User: What surface does this 93-residue minibinder cover on its target, a methyltransferase FkbM domain-containing protein from a viral metagenome?

Target: MEEIVNKWNTIKSNLKLKHGSFNEEVPEQLMAVRYLTGNEKVLEIGGHFGRNSLIIASITNTLVTLECNKNVFKQLQENIDLNNVNFFIENSALSLRKIVQKEEGGVTVPYEQYSDKNFIEVNSITLSELKAKYPIDFDTLVLDCEAAFYYILIDMPEILNGINLIIMENDYLNISEKIYVDTVLKENGFYRDYVEAGGWQPCYDFFYEVWKRN

Starting binder: ALLVPFPGDPRRAVLSQENADGRQQGALLHLDADGRVVKVEPLDLSDDPDDAFLDEEILWALARAHRKGPVEVNFEPGMTREERIAAVERAAR

The two are predicted to dock like this:
């Protein structure tokens, strides 16, 4: 534990943020420091201001980060520009579906689930399109994507091809979404290697998780 | 109690029940061709063995009740197994 926190403190001491703080979303950053060894090819879904993205990019050489919110994406780019790190950022949601989000950000759902005036359509990219644009054989997923992983597994289960490490935040609105995700991961040979309480219900008791397979 | 189809598999469904404090209990249900529940898998989603969604009798009661239609029942903290089963059966009438 102390070794991980010391490494995290060393990494973040070399990084700068214009937006956000490394004192926010600390468990996600510590999971990345704990589990990444330096050779991973990471797909991050839900980059926000890039707090975790900058930590990841300080450890490994290959990262693609998705952030679909246009305003947050600009802030992500500004944070990257302050630092001597190099990774790809993509202003799209990974989806086969039409995706909408609250205008101020945060809540991201398929259009069929919401048609409220307060939601705006965001750009989407399919897994095939993403792999064509970034020809990288990803082996690691880092997920902070407002329950989107449930829909990704339903629509594009091939996302798991080649993946042996998943670091995730379980921010599902319904426990049934979490149960589905766990069932699919177990059926694909993954086991839960780490769990930590945090965040909010219904997944508070297992909010932060790491899943692995051989 | 909420019953959600398992995406892509008509022989499975997810049953969940919310406590008054917002915590949820759930199970994976296996169904035969007639929609009858033939297996209930309580899911242990936490590392705390005392906090697990593991009471199979309550989950079976919920599964049976849900065959008659959607069931609205709330479990209060401190309810016994017998009290929870009775609440489910009362809600299913």
């Amino acid at each position: 534990m102390e070794e991980i926190v010391n490494k995290w403190n060393t990494i973040k001491s070399n990084l700068k943020l214009k937006h956000g703080s490394f004192n926010e979303e600390v468990p996600e950053q510590l999971m990345a420091v704990r589990y990444l060894t330096g050779n991973e090819k990471v797909l991050e879904i839900g980059g926000h201001f890039g707090r975790n993205s900058l930590i990841i990019a300080s450890i490994t050489n290959t990262l693609v980060t998705l952030e679909c919110n246009k305003n947050v994406f600009k802030q992500l780019q500004e944070n990257i520009d302050l630092n001597n790190v190099n990774f790809f950022i993509e202003n799209s949601a990974l989806s086969l579906r039409k995706i909408v989000q609250k205008e101020e950000g945060g809540v991201t759902v398929p259009y069929e689930q919401y048609s409220d005036k307060n939601f705006i359509e965001v750009n989407s990219i399919t897994l095939s399109e993403l792999k064509a644009k970034y020809p990288i054989d990803f082996d690691t997923l880092v997920l902070d994507c407002e329950a989107a992983f449930y829909y990704i597994l339903i629509d594009m289960p091939e996302i798991l091809n080649g993946i042996n490490l998943i670091i995730m935040e379980n921010d599902y609105l319904n426990i049934s979404e979490k149960i589905y995700v766990d069932t699919v991961l177990k059926e694909n040979g993954f086991y839960r290697d780490y769990v930590e309480a945090g965040g909010w219900q219904p997944c508070y008791d297992f909010f932060y998780e790491v899943w692995k397979r051989n | 109690a909420l019953l959600v189809p398992f995406p892509g598999d008509p022989r499975r469904a997810v049953l969940s029940q919310e406590n008054a404090d917002g915590r949820q209990q759930g199970a994976l249900l296996h169904l035969d061709a007639d929609g009858r529940v033939v297996k209930v898998e309580p899911l242990d989603l936490s590392d705390d063995p005392d906090d697990a969604f593991l009471d199979e009798e309550i989950l079976w009661a919920l599964a049976r009740a849900h065959r008659k239609g959607p069931v609205e029942v709330n479990f209060e903290p401190g309810m016994t197994r017998e009290e929870r089963i009775a609440a489910v059966e009362r809600a299913a009438r």

Reply: It covers a largely hydrophobic helical patch, including target Y150, I154, I175, S176, I179, Y180 and T183, and reaches loop residues around P202 and F206. The target's E187 and D205 add negative charge. Every structure and binding effect described here comes from computation, not measurement. The starting binder is the initial baseline.

User: Binder R12, on the second strand, forms a salt bridge with target E187. What does R12->E do?

Reply: Predicted affinity is far lower, and the variant cannot be placed reliably on the target. Reversing the charge probably turns attraction to E187 into repulsion. R12 stays.

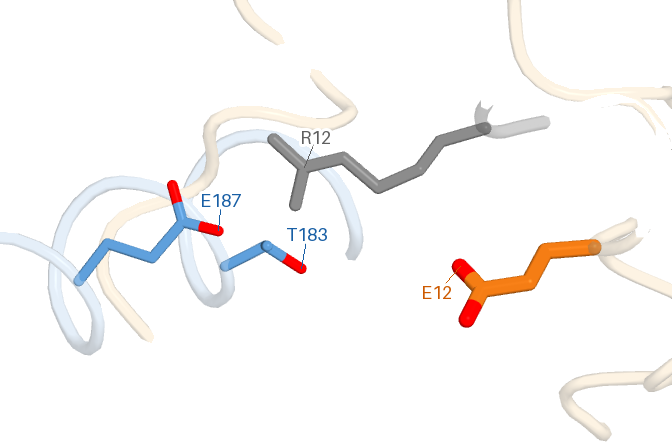
R12->E is overlaid on the baseline pose, with the old side chain gray, the new one orange, and target T183 and E187 blue. The close-ups each come from a single predicted structure, whose polar contacts are dashed; the text follows the consensus of the predictions, so the two can differ.

User: On the third strand, binder Q24 rests against target I175 and P202. How about Q24->L?

Reply: This variant is predicted to bind more weakly, so it is dropped. Its position on the target is uncertain, leaving no contacts to interpret. Hydrophobic neighbors are apparently not enough to make branched, nonpolar leucine suit this site.

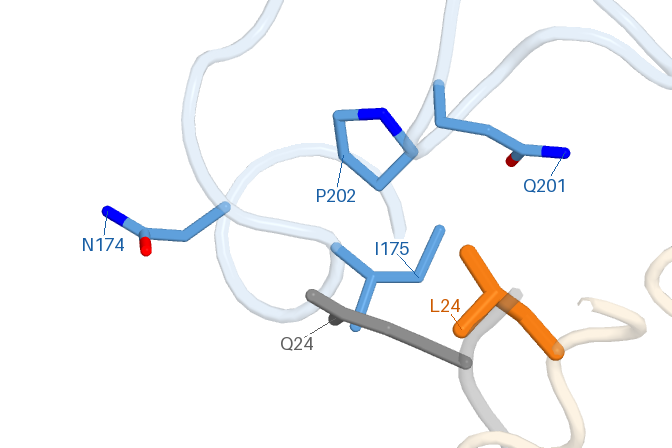
Q24->L is shown with target N174, I175, Q201 and P202.

User: Binder loop residue L45 touches target I175 and F206 and has a backbone hydrogen bond to R192. What happens with L45->E?

Reply: Predicted affinity is about the same, and the baseline keeps leucine. The glutamate finds no lasting contact, and binder D47 loses its salt bridge to target R192. However, binder L43 picks up target I175 and F206, which may compensate.

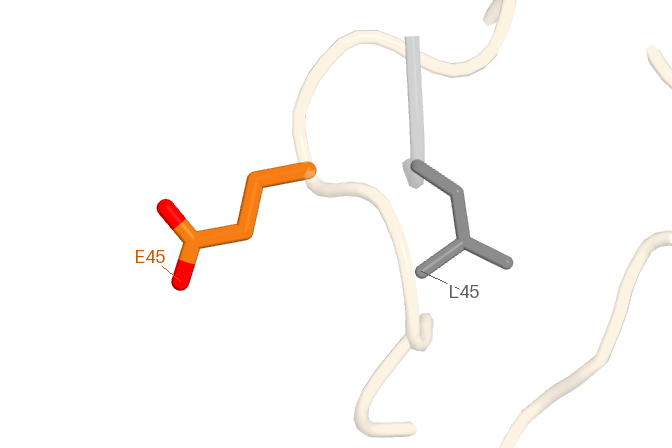
L45->E is shown with the baseline overlaid on the new pose and no target residue close enough to draw.

User: And F6->L? That binder loop phenylalanine lies against target Y180 and T183.

Reply: The variant is predicted to bind far more weakly, with no dependable bound arrangement. Leucine is still hydrophobic, so the likely loss is the broad, flat ring that fits against the target's tyrosine. F6 is retained.

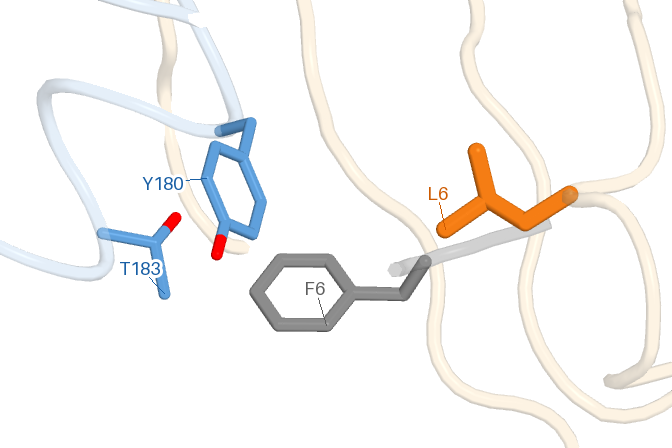
F6->L is overlaid on the baseline pose beside target Y180 and T183.

User: What about V14->I together with Q24->E? Binder V14, on the second strand, touches target S176 and I179, while Q24 meets I175 and P202.

Reply: The pair is predicted to bind more tightly and becomes the baseline. I14 keeps valine's contacts and also reaches target Y180, E24 keeps glutamine's, and binder V4 loses contact with target S176. Isoleucine's extra carbon may fill space against the helix, while glutamate, unlike leucine, preserves glutamine's shape and polar tip. Neither mutation can be credited alone.

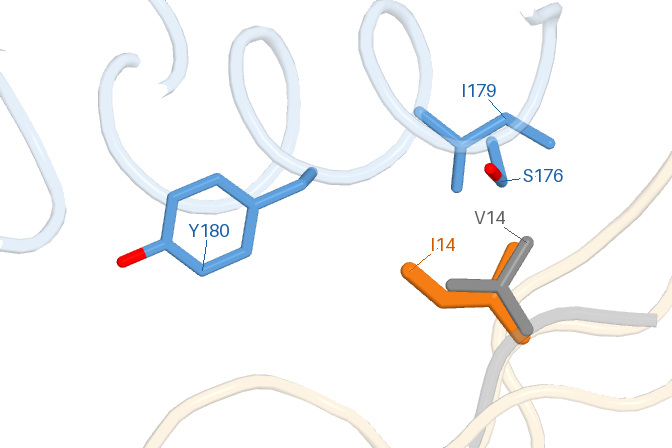
V14->I is shown with target S176, I179 and Y180.

User: Back at binder R12 and its salt bridge to target E187, how does R12->I fare?

Reply: Predicted affinity is much lower, so arginine remains. Isoleucine makes no stable target contact, and a new contact between binder L28 and target T183 does not make up the difference. Since both neutral and acidic replacements do badly, the salt bridge itself probably matters.

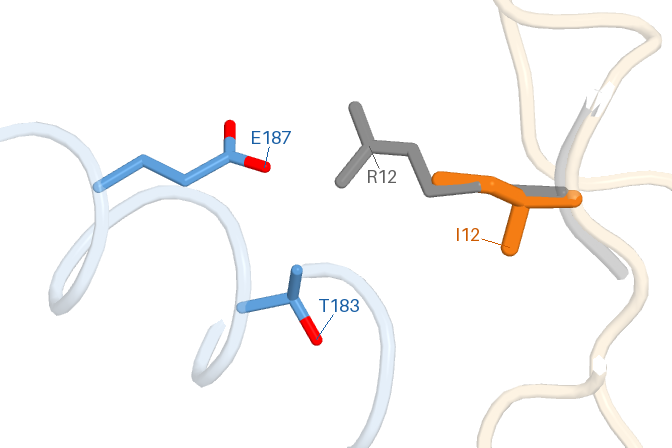
R12->I is shown with target T183 and E187.

User: Binder E76 sits in a loop without persistent target contact. What comes of E76->A?

Reply: It is predicted to bind more weakly and is set aside. Alanine has no persistent contact either, so the contacts do not explain the result.

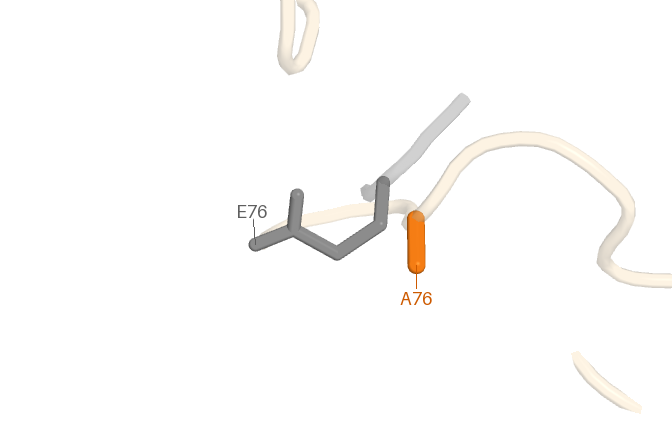
E76->A is shown with the baseline overlaid on the new pose and no target residue in drawing range.

User: Binder P7, in a loop, nestles against target Y150, I154 and Y180. What does P7->V change?

Reply: Predicted affinity is lower, and proline stays. Valine holds I154 and Y180 but loses Y150, while binder E24 gains a hydrogen bond to the backbone of target I175. Proline's ring may both fit this aromatic patch and hold the loop in shape.

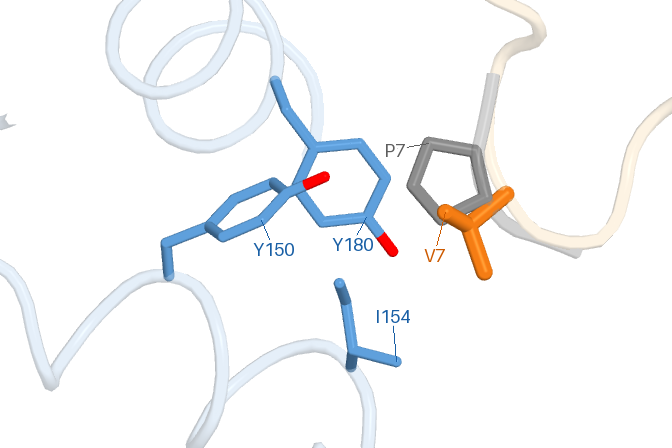
P7->V is shown with target Y150, I154 and Y180.

User: Binder E72, on the fifth strand, has no regular partner on the target. How about E72->D?

Reply: Predicted affinity is higher, and D72 joins the baseline. The shorter acid also lacks a target partner. The hydrogen bond from binder E24 to the backbone of target I175 appears here too, but it also accompanies P7->V, so it is a doubtful explanation.

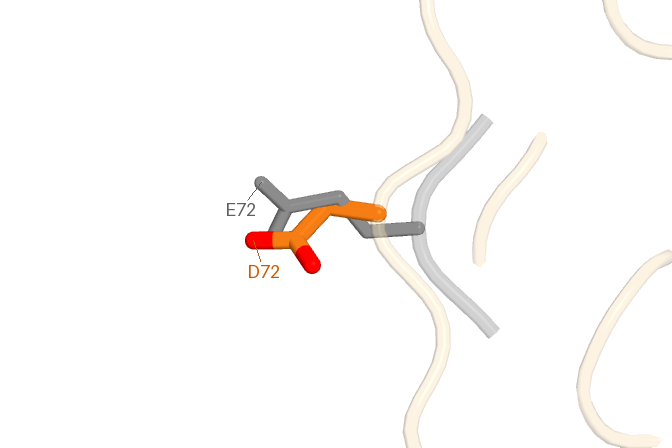
E72->D is shown with no target residue near enough to draw.

User: In this baseline, binder L45 touches target F206 and keeps its backbone hydrogen bond to R192. What about L45->F?

Reply: The variant is predicted to bind more weakly, so leucine is kept. The ring contacts target I175, K178, I179 and F206, but the hydrogen bond is gone. Glutamate also loses that bond at no clear cost, so the trouble may be accommodating a bulky ring. Wider contact need not mean a better fit.

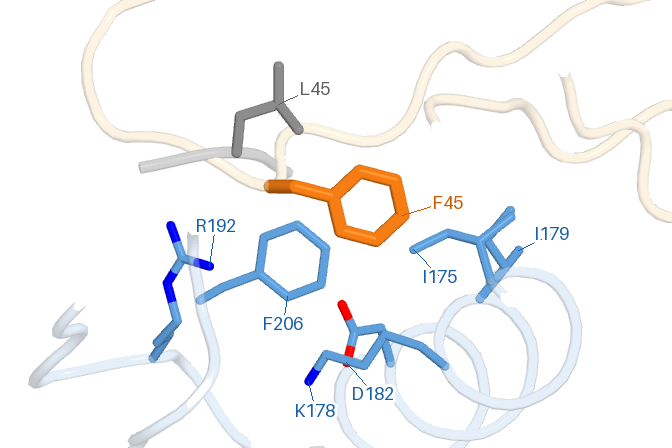
L45->F is shown with target I175, K178, I179, D182, R192 and F206.

User: Further along that binder loop, D48 makes no lasting target contact. What does D48->P do?

Reply: This variant is predicted to bind far more tightly and becomes the baseline. Proline itself does not engage the target. Elsewhere, binder D21 gains a backbone hydrogen bond to target Q201, while the hydrogen bonds from binder E24 to target I175 and binder L45 to target R192 disappear. Proline restricts the backbone and may settle the loop in a favorable shape, though removing a charge could also contribute.

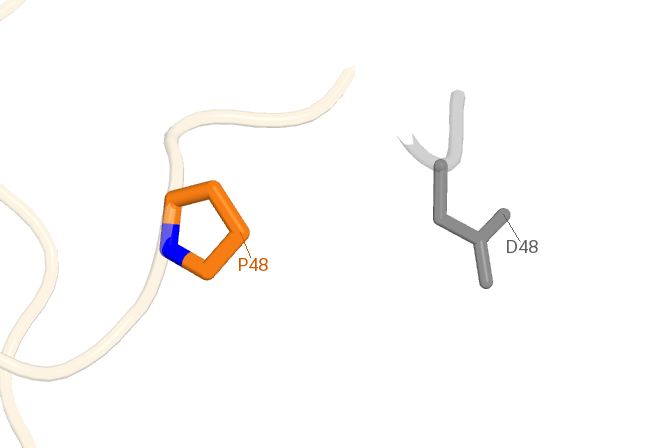
D48->P is shown with the previous baseline overlaid on the new pose and no target residue close enough to draw.

User: Binder S46, in the same loop, now sits against target D205. And S46->Q?

Reply: Predicted affinity is far lower, so serine stays. Glutamine only grazes target I175, I179 and F206. Binder R23 loses its salt bridge to target D205, and binder D21 its bond to target Q201. The longer side chain probably does not fit serine's space and shifts this edge of the interface.

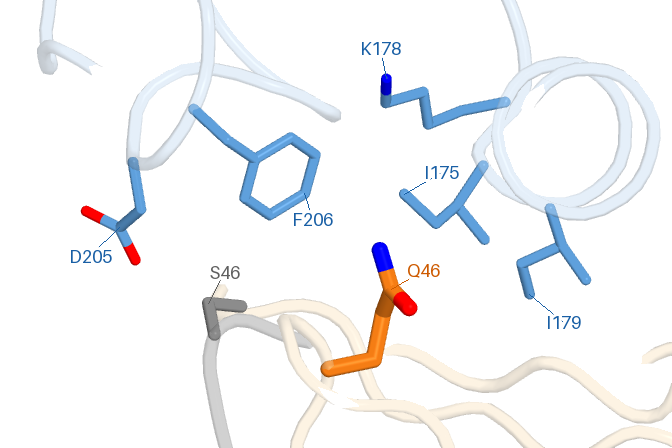
S46->Q is shown with target I175, K178, I179, D205 and F206.

User: What if I14->V and P48->D are combined? Binder I14 contacts target S176, I179 and Y180, while P48 has no regular partner.

Reply: The double reversion is predicted to bind much more weakly, and the baseline stands. Valine no longer reaches target Y180, binder D21 loses target Q201, and binder S46 loses target D205. Given the large effect of D48->P alone, removing proline could explain much of this. The share of position 14 is not isolated.

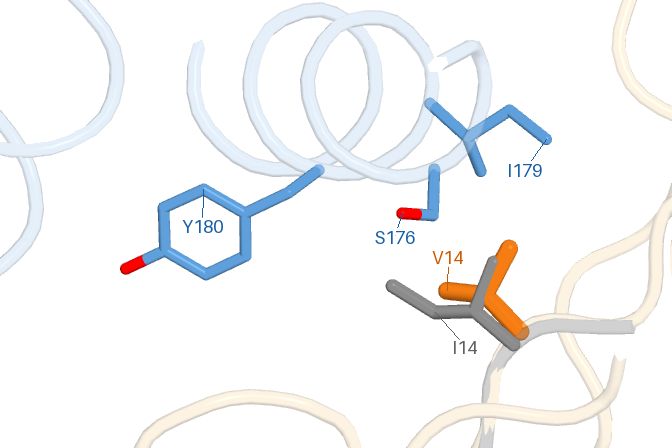
I14->V is shown with target S176, I179 and Y180.

User: Binder L15, on the second strand, just brushes target I179. How does L15->V do?

Reply: Its predicted affinity is much lower, so L15 remains. Valine has no stable target contact, and the bond between binder D21 and target Q201 is lost. Leucine may support the binder's own structure, since its light touch on the target hardly explains so large an effect.

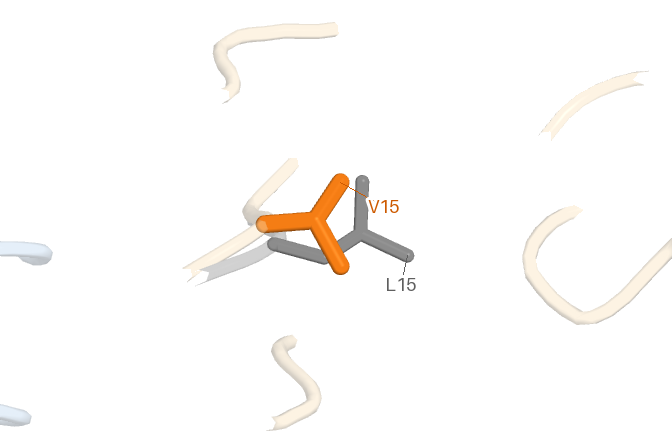
L15->V is shown with no target residue in drawing range.

User: Its strand neighbor S16 lightly touches target I175 and I179. What about S16->P?

Reply: It is predicted to bind far more weakly and is not kept. No reliable placement emerges. Proline lacks the backbone amide hydrogen used in strand pairing, so it plausibly distorts the sheet.

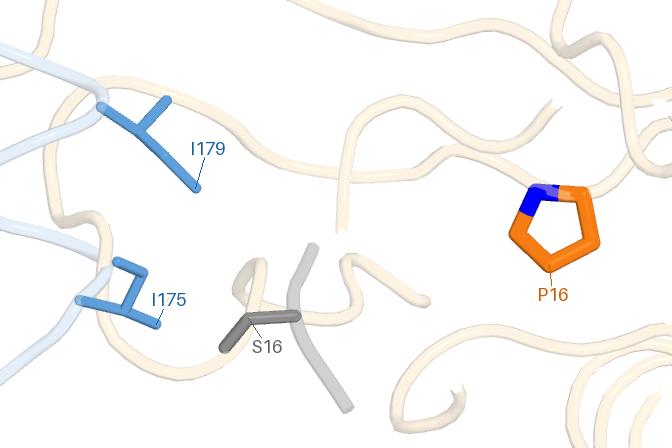
S16->P is overlaid on the baseline pose beside target I175 and I179.

User: Which design is best overall?

Reply: The one carrying V14->I, Q24->E, D48->P and E72->D. It is predicted to bind far more tightly than the start, with a confidently modelled interface.

Its sequence: ALLVPFPGDPRRAILSQENADGREQGALLHLDADGRVVKVEPLDLSDPPDDAFLDEEILWALARAHRKGPVDVNFEPGMTREERIAAVERAAR

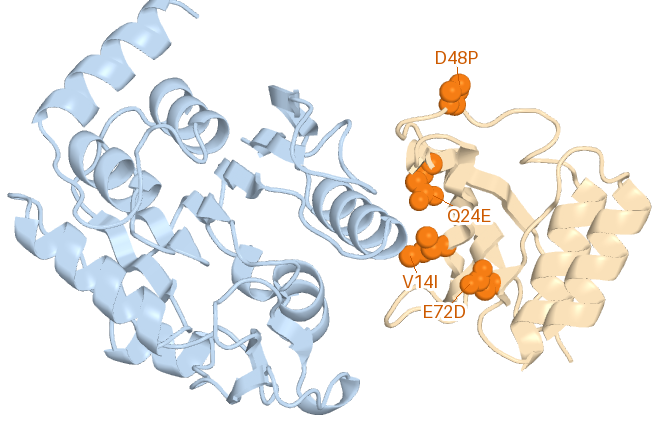
The whole final complex shows the target in pale blue and the binder in pale orange, with side chains that differ from the start as orange spheres.

User: What does this target want from a binder?

Reply: The predictions favor a hydrophobic center flanked by salt bridges. On the binder, that means an aromatic ring at 6 against target Y180 and T183, proline at 7 against Y150, I154 and Y180, and aliphatic side chains at 14, 43 and 45 around I179. Binder arginines at 12 and 23 pair with target E187 and D205. At the edge, the favored design has polar glutamate at 24 against target I175 and P202, small serine at 46 beside D205, and a backbone hydrogen bond from binder D21 to target Q201.

The predictions also favor binder L15, P48, D72 and E76, despite little or no target contact. They argue against removing the positive charge at 12, replacing the rings at 6 or 7, using leucine at 24, or adding bulk at 45 or 46. Proline is favored in the loops at 7 and 48, but not in the strand at 16.